# Antibody Fv variants against diphthamide biosynthesis protein 3

The target is diphthamide biosynthesis protein 3 from Caenorhabditis elegans: MSVFHDEVEIEDFEFDEEKDVYHYPCPCGDRFEIPREMLEMGEDVAQCPSCSLLIRVIYDPEDFVKLETISTSKPIAEPV

The starting Fv, with heavy (HC) and light (LC) chains each numbered sequentially: VH: QVQLVQSGAEVKKPGASVKVSCKGSGYTFSDGLMHWVRQAPGQRLEWIGEILVVYGITKYNQKFKGRVTLTVDISASTAYMELSSLRSEDTAVYYCARGDPEIEDGETLYIWGQGTLVTVSS VL: DVVMTQSPLSLPVTPGEPASISCRSSQSVVSFYGDNRLNWYLQKPGQSPQLLIYGASNRFSGVPDRFSGSGSGTDFTLKISRVEAEDVGVYYCMQHFLGSITFGQGTKVEIK

Every structure and binding effect described here is predicted by computation, not measured.

## HC p.Glu50Ser

The starting design is our first baseline, and it has no reliable pose from which to assign partners to HC Glu50 in CDR-H2. Trading this acid for a small hydroxyl side chain is expected to hurt slightly, so glutamate stays. The mutant's placement is also uncertain, which leaves the loss unexplained.

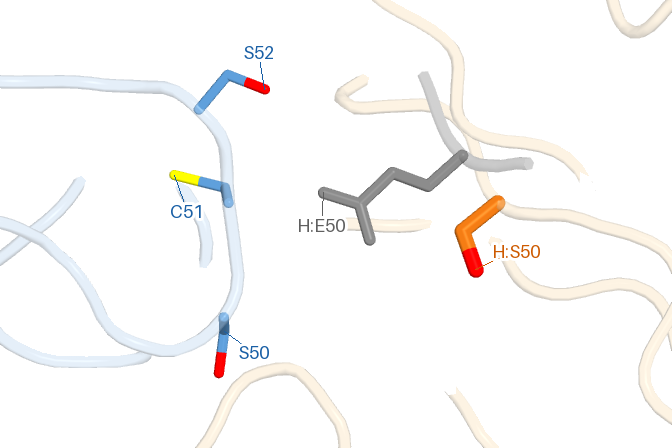
HC p.Glu50Ser, with the old side chain in gray, the new one in orange, and target Ser50, Cys51 and Ser52 in blue. Dashes in these pictures mark polar contacts in a single prediction; some don't hold up in repeat predictions, and the text doesn't count them.

## HC p.Glu107Tyr

An aromatic ring replaces an acid in CDR-H3, again with no known partners. The substitution is computed to be neutral and is not kept. The Fv still lacks a defined position on the target.

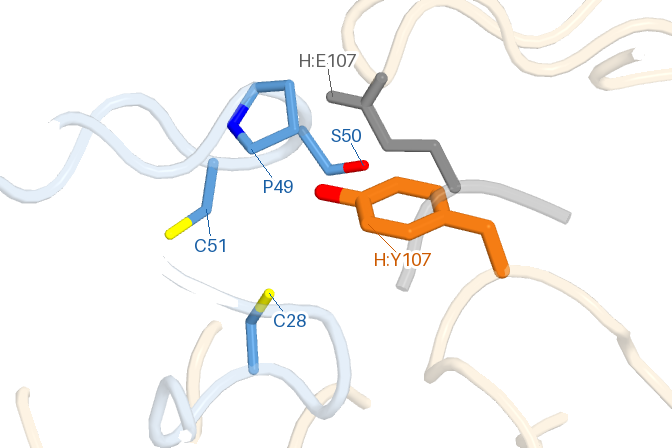
HC p.Glu107Tyr with target Cys28, Pro49, Ser50 and Cys51.

## HC p.Gly32Trp and HC p.Glu50His

This mutant adds bulk to CDR-H1 and removes an acid from CDR-H2, at positions whose contacts cannot be assigned. The pair is expected neither to help nor to hurt. No convincing pose emerges, and the baseline stands.

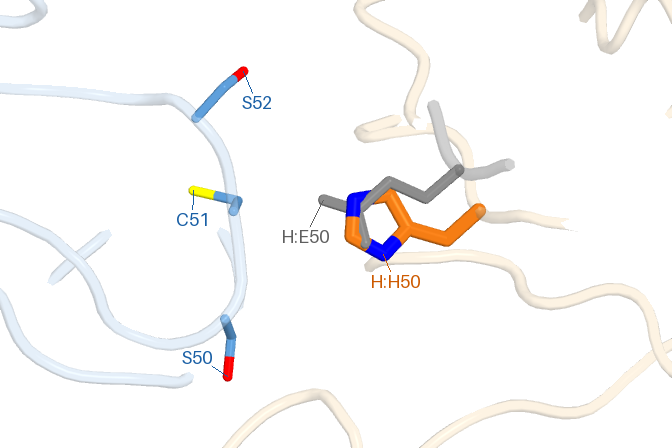
HC p.Glu50His with target Ser50, Cys51 and Ser52.

## HC p.Glu104Arg and HC p.Asp105Leu

Two adjacent CDR-H3 acids, neither with established partners, become basic and hydrophobic respectively. The computed effect is negligible, and neither is retained. A less negative loop might seem to suit this acidic target, but the pose remains unresolved.

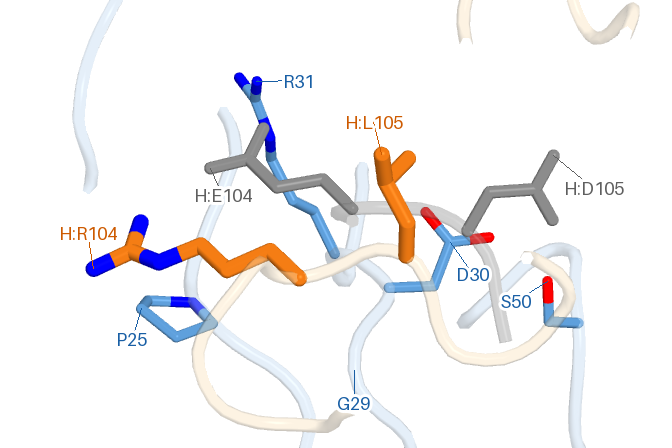
HC p.Glu104Arg and p.Asp105Leu with target Pro25, Gly29, Asp30, Arg31 and Ser50.

## HC p.Glu104Arg, HC p.Gly106Ala and LC p.Arg37Tyr

Here the arginine comes with an added methyl in CDR-H3 and a tyrosine in CDR-L1; none of the old residues has assignable contacts. The combination is computed to be favorable, and all three substitutions enter the baseline.

There is now a pose to read. LC Tyr37 hydrogen-bonds to target Asp30 and lies against Asp30, Pro49 and Ser50. HC Arg104 makes a main-chain hydrogen bond with target Asp30 and rests on Arg31 despite their like charges, while HC Ala106 just grazes target Cys28. The tyrosine is a plausible driver, offering a donor for the carboxylate and a ring for the proline, but this mutant does not isolate it.

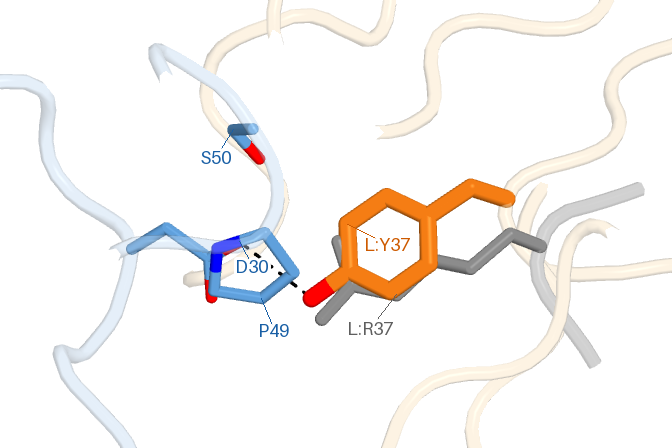
LC p.Arg37Tyr with target Asp30, Pro49 and Ser50.

## HC p.Ala106Gly

This reversion removes the methyl from HC Ala106, which only brushes target Cys28. No real change in binding is expected, so alanine stays. Glycine skims target Cys28, Gly29, Asp30 and Ser50. HC Asp105 and Glu107 gain contacts while HC Leu33 and Leu52 lose some, suggesting an even exchange and a dispensable methyl.

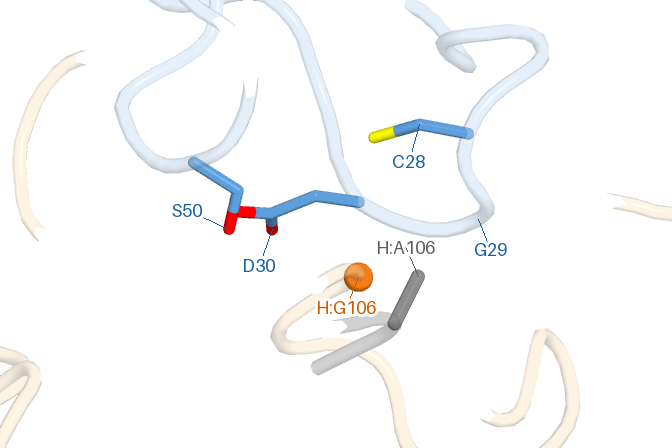
HC p.Ala106Gly with target Cys28, Gly29, Asp30 and Ser50.

## HC p.Gly32Met, HC p.Ile57Leu and LC p.Phe32Arg

HC Gly32 shares a backbone hydrogen bond with target Pro27, and HC Ile57 lightly touches target Leu53. LC Phe32 covers target Glu33, Pro35 and Met38, with its backbone bonded to Glu33. Replacing all three is expected to hurt, and the baseline holds. The pose becomes unreliable. A charge on the nonpolar patch or crowding at the former glycine could each be responsible.

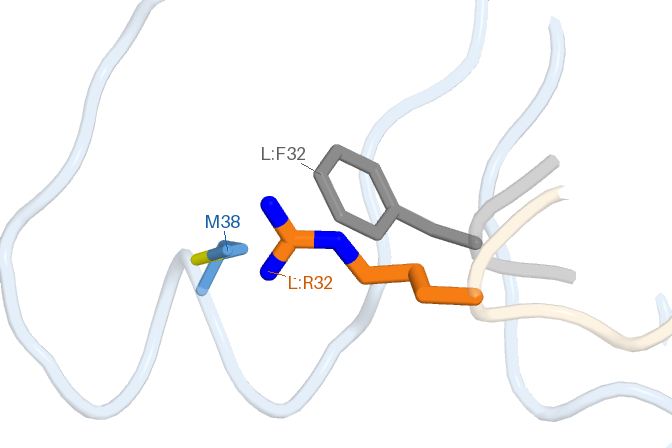
LC p.Phe32Arg with target Met38, the old binder superimposed on the new pose.

## HC p.Tyr55Phe, HC p.Arg104Glu and LC p.Phe32Trp

HC Tyr55 sits against target His5 and Pro27, HC Arg104 engages target Asp30 and Arg31, and LC Phe32 covers the patch around target Pro35. Two aromatic swaps and a charge reversal are together computed to be neutral, and none is carried forward.

Both new rings keep the old contacts. HC Glu104 only grazes target Gly29 and Asp30, but HC Asp105 and Ala106 gain backbone bonds to target Gly29. The loop seems able to compensate for losing the arginine.

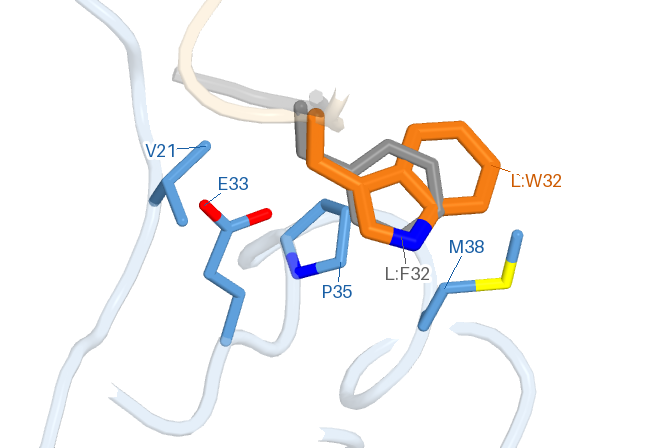
LC p.Phe32Trp with target Val21, Glu33, Pro35 and Met38.

## LC p.Phe32Leu and LC p.Tyr37Arg

Two CDR-L1 rings are replaced: Phe32, which lies on target Glu33, Pro35 and Met38, and Tyr37, which spans target Asp30, Pro49 and Ser50. The result is computed to be strongly unfavorable, and both rings stay. The mutant has no dependable pose. At least one of these aromatics probably anchors the complex, though their contributions cannot be separated.

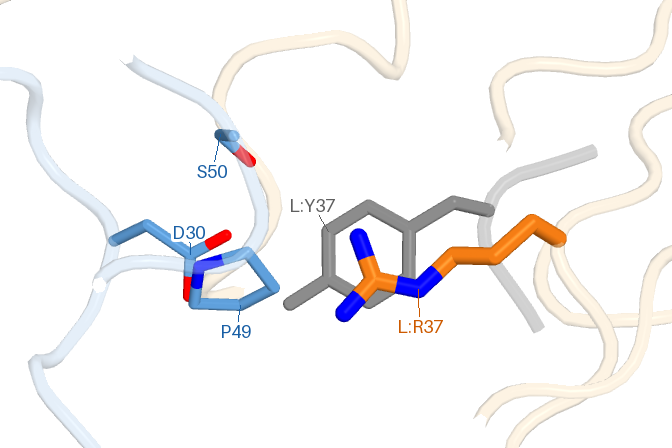
LC p.Tyr37Arg with target Asp30, Pro49 and Ser50.

## HC p.Arg104Tyr

HC Arg104 bonds to the backbone of target Asp30 and holds its charge near target Arg31. Tyrosine here is expected to make little difference and is not adopted. It scarcely reaches target Gly29, and contacts shift elsewhere, including a new bond from LC Tyr33 to target His23. Since glutamate is also tolerated, this side chain appears to contribute little overall.

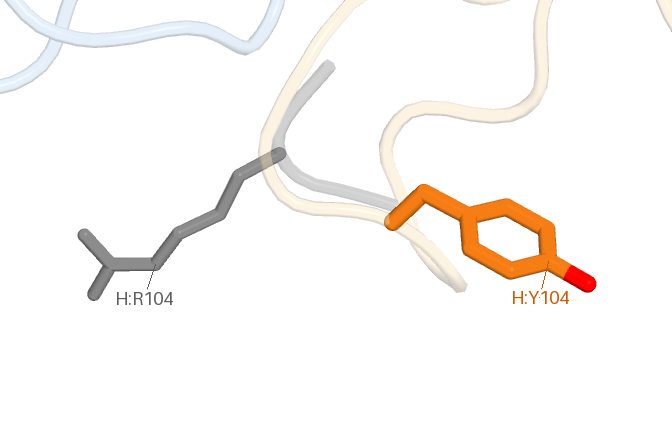
HC p.Arg104Tyr, the old binder superimposed on the new pose, with no target residue near enough to draw.

## LC p.Tyr33Ser

LC Tyr33 in CDR-L1 leans on target Lys19, Val21, Arg31 and Glu33. Cutting it down to serine is expected to help greatly, and this mutant becomes the baseline.

Serine gives up that packing but hydrogen-bonds to target His23 and Glu33, and its backbone also bonds to Glu33. The likely explanation is that this largely polar site prefers a hydroxyl held near the main chain, where a bulky ring may keep the loop from settling in.

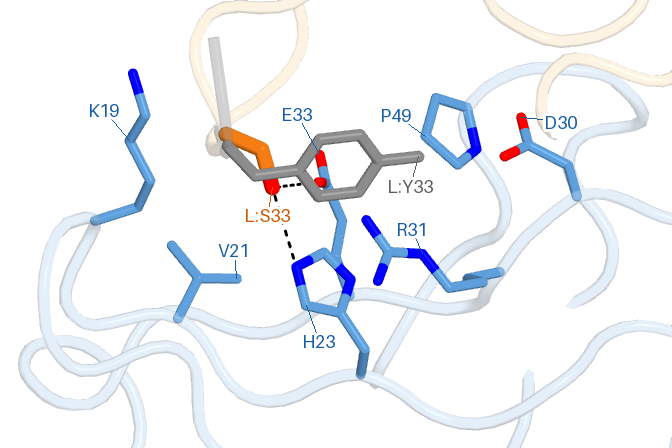
LC p.Tyr33Ser with target Lys19, Val21, His23, Arg31 and Glu33.

## LC p.Phe32Arg, LC p.Ser33Asn and LC p.Leu98Asn

LC Phe32 covers target Pro35 and Met38, and LC Ser33 bonds to target His23 and Glu33. In CDR-L3, Leu98 rests on target Gln47 and Pro49 and bonds to the Pro49 backbone. Changing all three is expected to hurt badly, so the baseline is kept. No trustworthy pose survives, perhaps because hydrophobic contacts turn polar just as the serine's bonding geometry is disturbed.

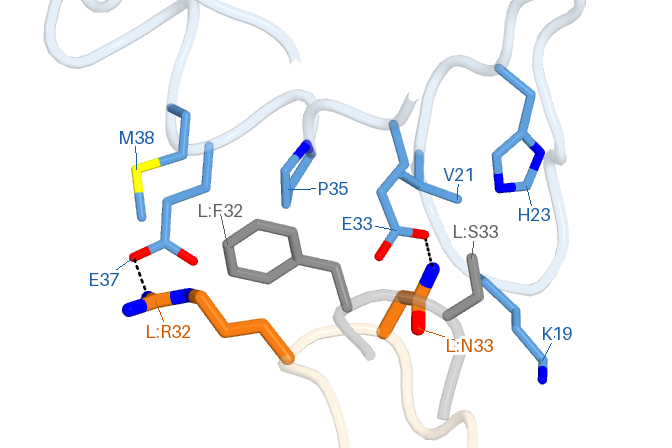
LC p.Ser33Asn and p.Phe32Arg with target Val21, His23, Glu33, Pro35 and Met38.

## LC p.Gly99Tyr

LC Gly99 makes a main-chain hydrogen bond with target Ser50. A tyrosine at this position is computed to be unfavorable and is set aside.

The new residue bonds to target Gln47 and also contacts Cys51, Ser52, Pro79 and Val80. However, the backbone bond disappears, LC Tyr37 leaves target Ser50, and HC Lys59 loses its bonds to target Cys51 and Ser52, turning to Val80. The ring seems to gain surface by displacing better interactions.

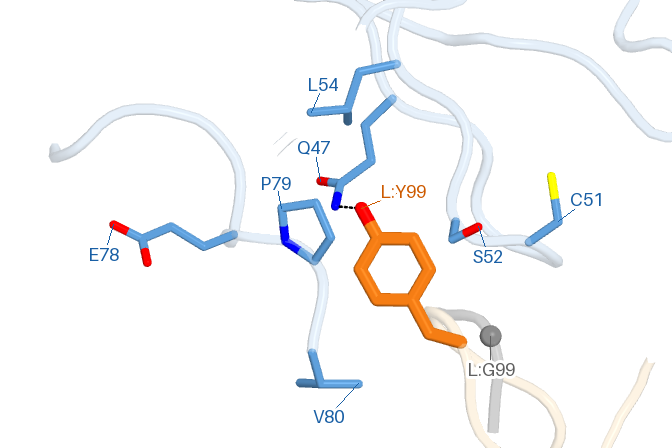
LC p.Gly99Tyr with target Gln47, Cys51, Ser52, Pro79 and Val80.

## HC p.Glu107Gly

HC Glu107 lies against target Ser50. Removing its side chain is computed to be neutral, leaving the baseline unchanged. Glycine retains only a glancing contact there, while CDR-H2 trades contacts with target His5 and Cys51 for Ser2, Val3 and Phe4. The glutamate's packing is apparently expendable.

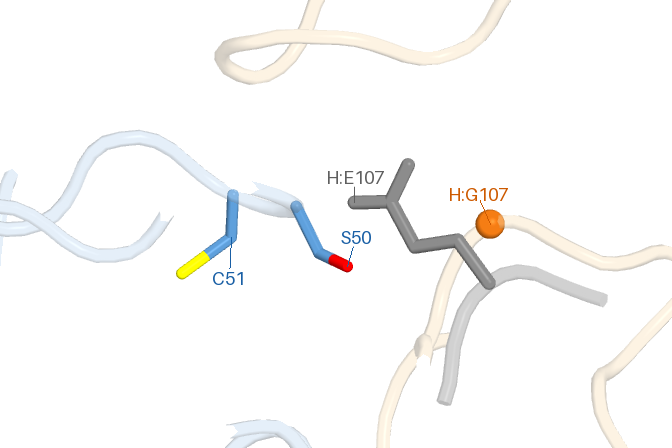
HC p.Glu107Gly with target Ser50 and Cys51.

## HC p.Tyr110Val and LC p.Leu98Gly

HC Tyr110 has no persistent contact with the target, whereas LC Leu98 sits on target Gln47 and Pro49. Shrinking both is expected to hurt, and neither substitution is kept.

LC Gly98 preserves the backbone bond to target Pro49 and adds one to Ser52, but the packing is gone. HC Val110 still makes no lasting contact. Losing the leucine is the simpler explanation, although the tyrosine could matter by supporting CDR-H3.

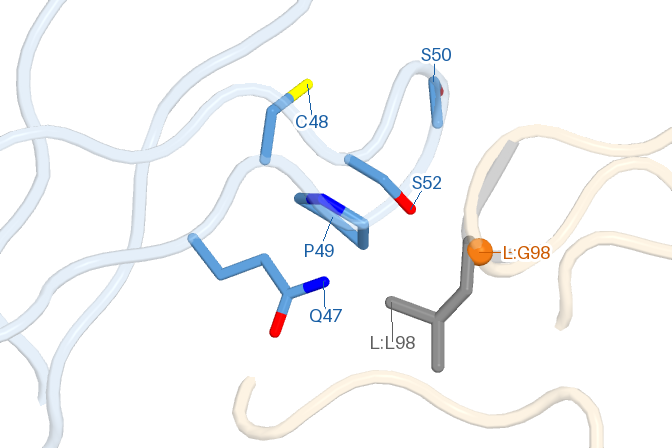
LC p.Leu98Gly with target Gln47, Cys48, Pro49, Ser50 and Ser52.

## HC p.Asp105Leu and HC p.Glu107Gly

HC Asp105 has no stable partner on the target, and HC Glu107 touches target Ser50. Removing both acids is computed to be slightly favorable, and the pair joins the baseline.

Both new residues brush target Ser50, and the leucine also grazes Asp30. Nearby, HC Arg104 gains a salt bridge with target Asp30 and HC Ala106 a backbone bond to target Ser50. In exchange, LC Tyr37 loses its packing on target Asp30, and HC Lys59 its bond to target Cys51. The benefit may be indirect, with a less negative loop sitting more easily beside the target's aspartate.

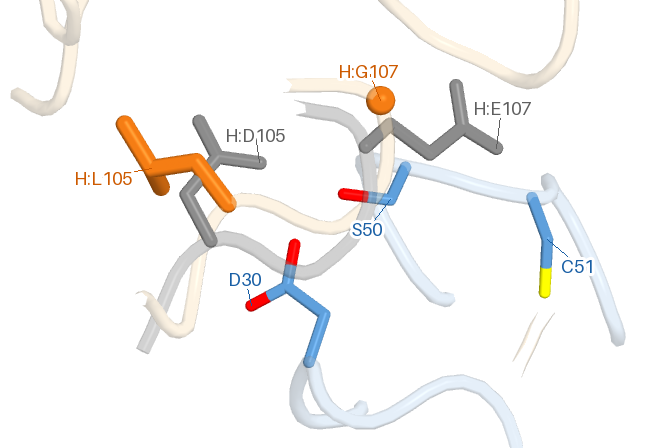
HC p.Asp105Leu and p.Glu107Gly with target Asp30, Ser50 and Cys51.

## HC p.Leu52Tyr, HC p.Ala106His and LC p.Phe32Arg

HC Leu52 contacts target Pro27 and Cys28, HC Ala106 meets target Cys28 and Ser50, and LC Phe32 covers target Val21, Glu33, Pro35 and Met38. This mutant is computed to be highly unfavorable and is dropped.

HC Tyr52 lies instead on target Cys51 and Leu53, and HC His106 bonds to the backbone of target Cys28. LC Arg32 holds only target Pro35 and Met38, and the HC Arg104 salt bridge is lost. The larger residues may shift the interface while arginine substitutes poorly for the ring, but none can be blamed alone.

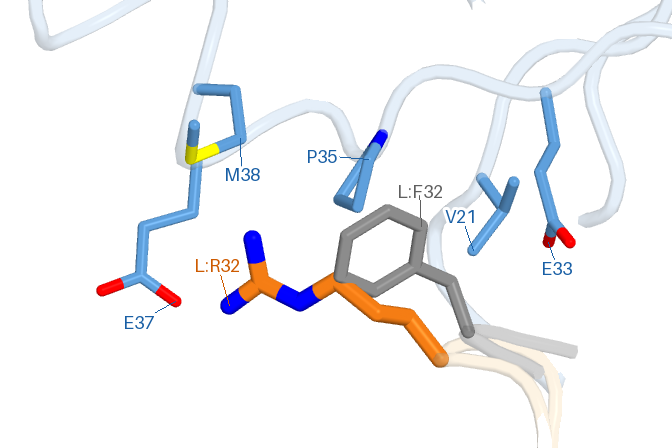
LC p.Phe32Arg with target Val21, Glu33, Pro35, Glu37 and Met38.

## LC p.His96Leu

LC His96 in CDR-L3 makes only marginal contact with target Pro49 and Ser50. Leucine is expected to leave binding much as it is, so histidine remains. The new side chain touches the same residues just as lightly, consistent with a peripheral role.

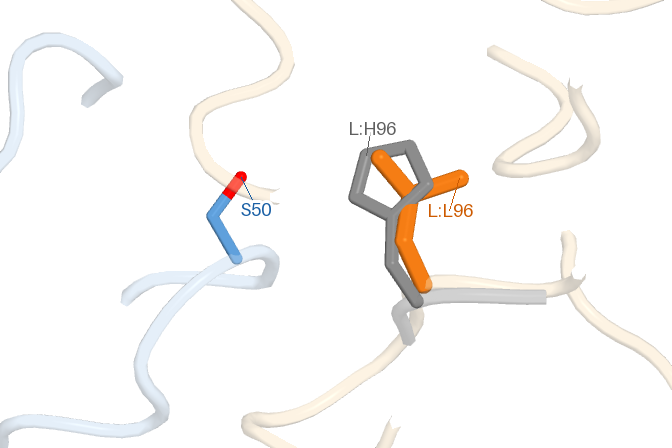
LC p.His96Leu with target Ser50.

## The final design and what the target favors

The best design carries HC p.Glu104Arg, p.Asp105Leu, p.Gly106Ala and p.Glu107Gly, with LC p.Tyr33Ser and p.Arg37Tyr. It has a well-defined modelled interface and is computed to be far more favorable than the start.

Its sequence is: VH: QVQLVQSGAEVKKPGASVKVSCKGSGYTFSDGLMHWVRQAPGQRLEWIGEILVVYGITKYNQKFKGRVTLTVDISASTAYMELSSLRSEDTAVYYCARGDPEIRLAGTLYIWGQGTLVTVSS VL: DVVMTQSPLSLPVTPGEPASISCRSSQSVVSFSGDNYLNWYLQKPGQSPQLLIYGASNRFSGVPDRFSGSGSGTDFTLKISRVEAEDVGVYYCMQHFLGSITFGQGTKVEIK

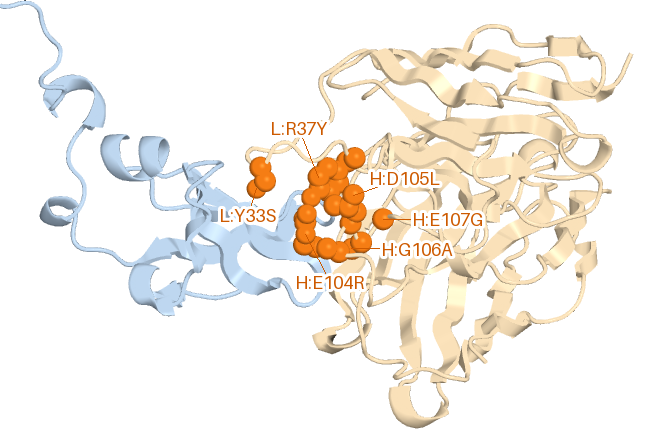
The whole final complex, with the target in pale blue, the binder in pale orange and side chains that differ from the start as orange spheres.

The predictions favor a binder anchored by CDR-L1. LC position 32 suits an aromatic ring, phenylalanine or tryptophan, over target Pro35 and Met38. LC position 33 favors a small serine bonding to target His23 and Glu33, the clearest gain from a single substitution. Tyrosine at LC position 37 links target Asp30 with Pro49 and Ser50, though its support comes from combined mutants.

In CDR-L3, the predictions favor a hydrophobic Leu98 on target Pro49, and Gly99 for a close backbone approach to target Ser50. HC Leu33, Leu52, Tyr55 and Ile57 supply packing around target Pro27, Cys28, Cys51 and Leu53, while HC Lys59 bonds to target Ser52. CDR-H3 is more permissive, with a slight predicted preference for fewer acids near target Asp30.

The changes to avoid, on these predictions, are bulky rings at LC positions 33 and 99, and combinations that strip the aromatics from LC positions 32 and 37 or the leucine from LC position 98.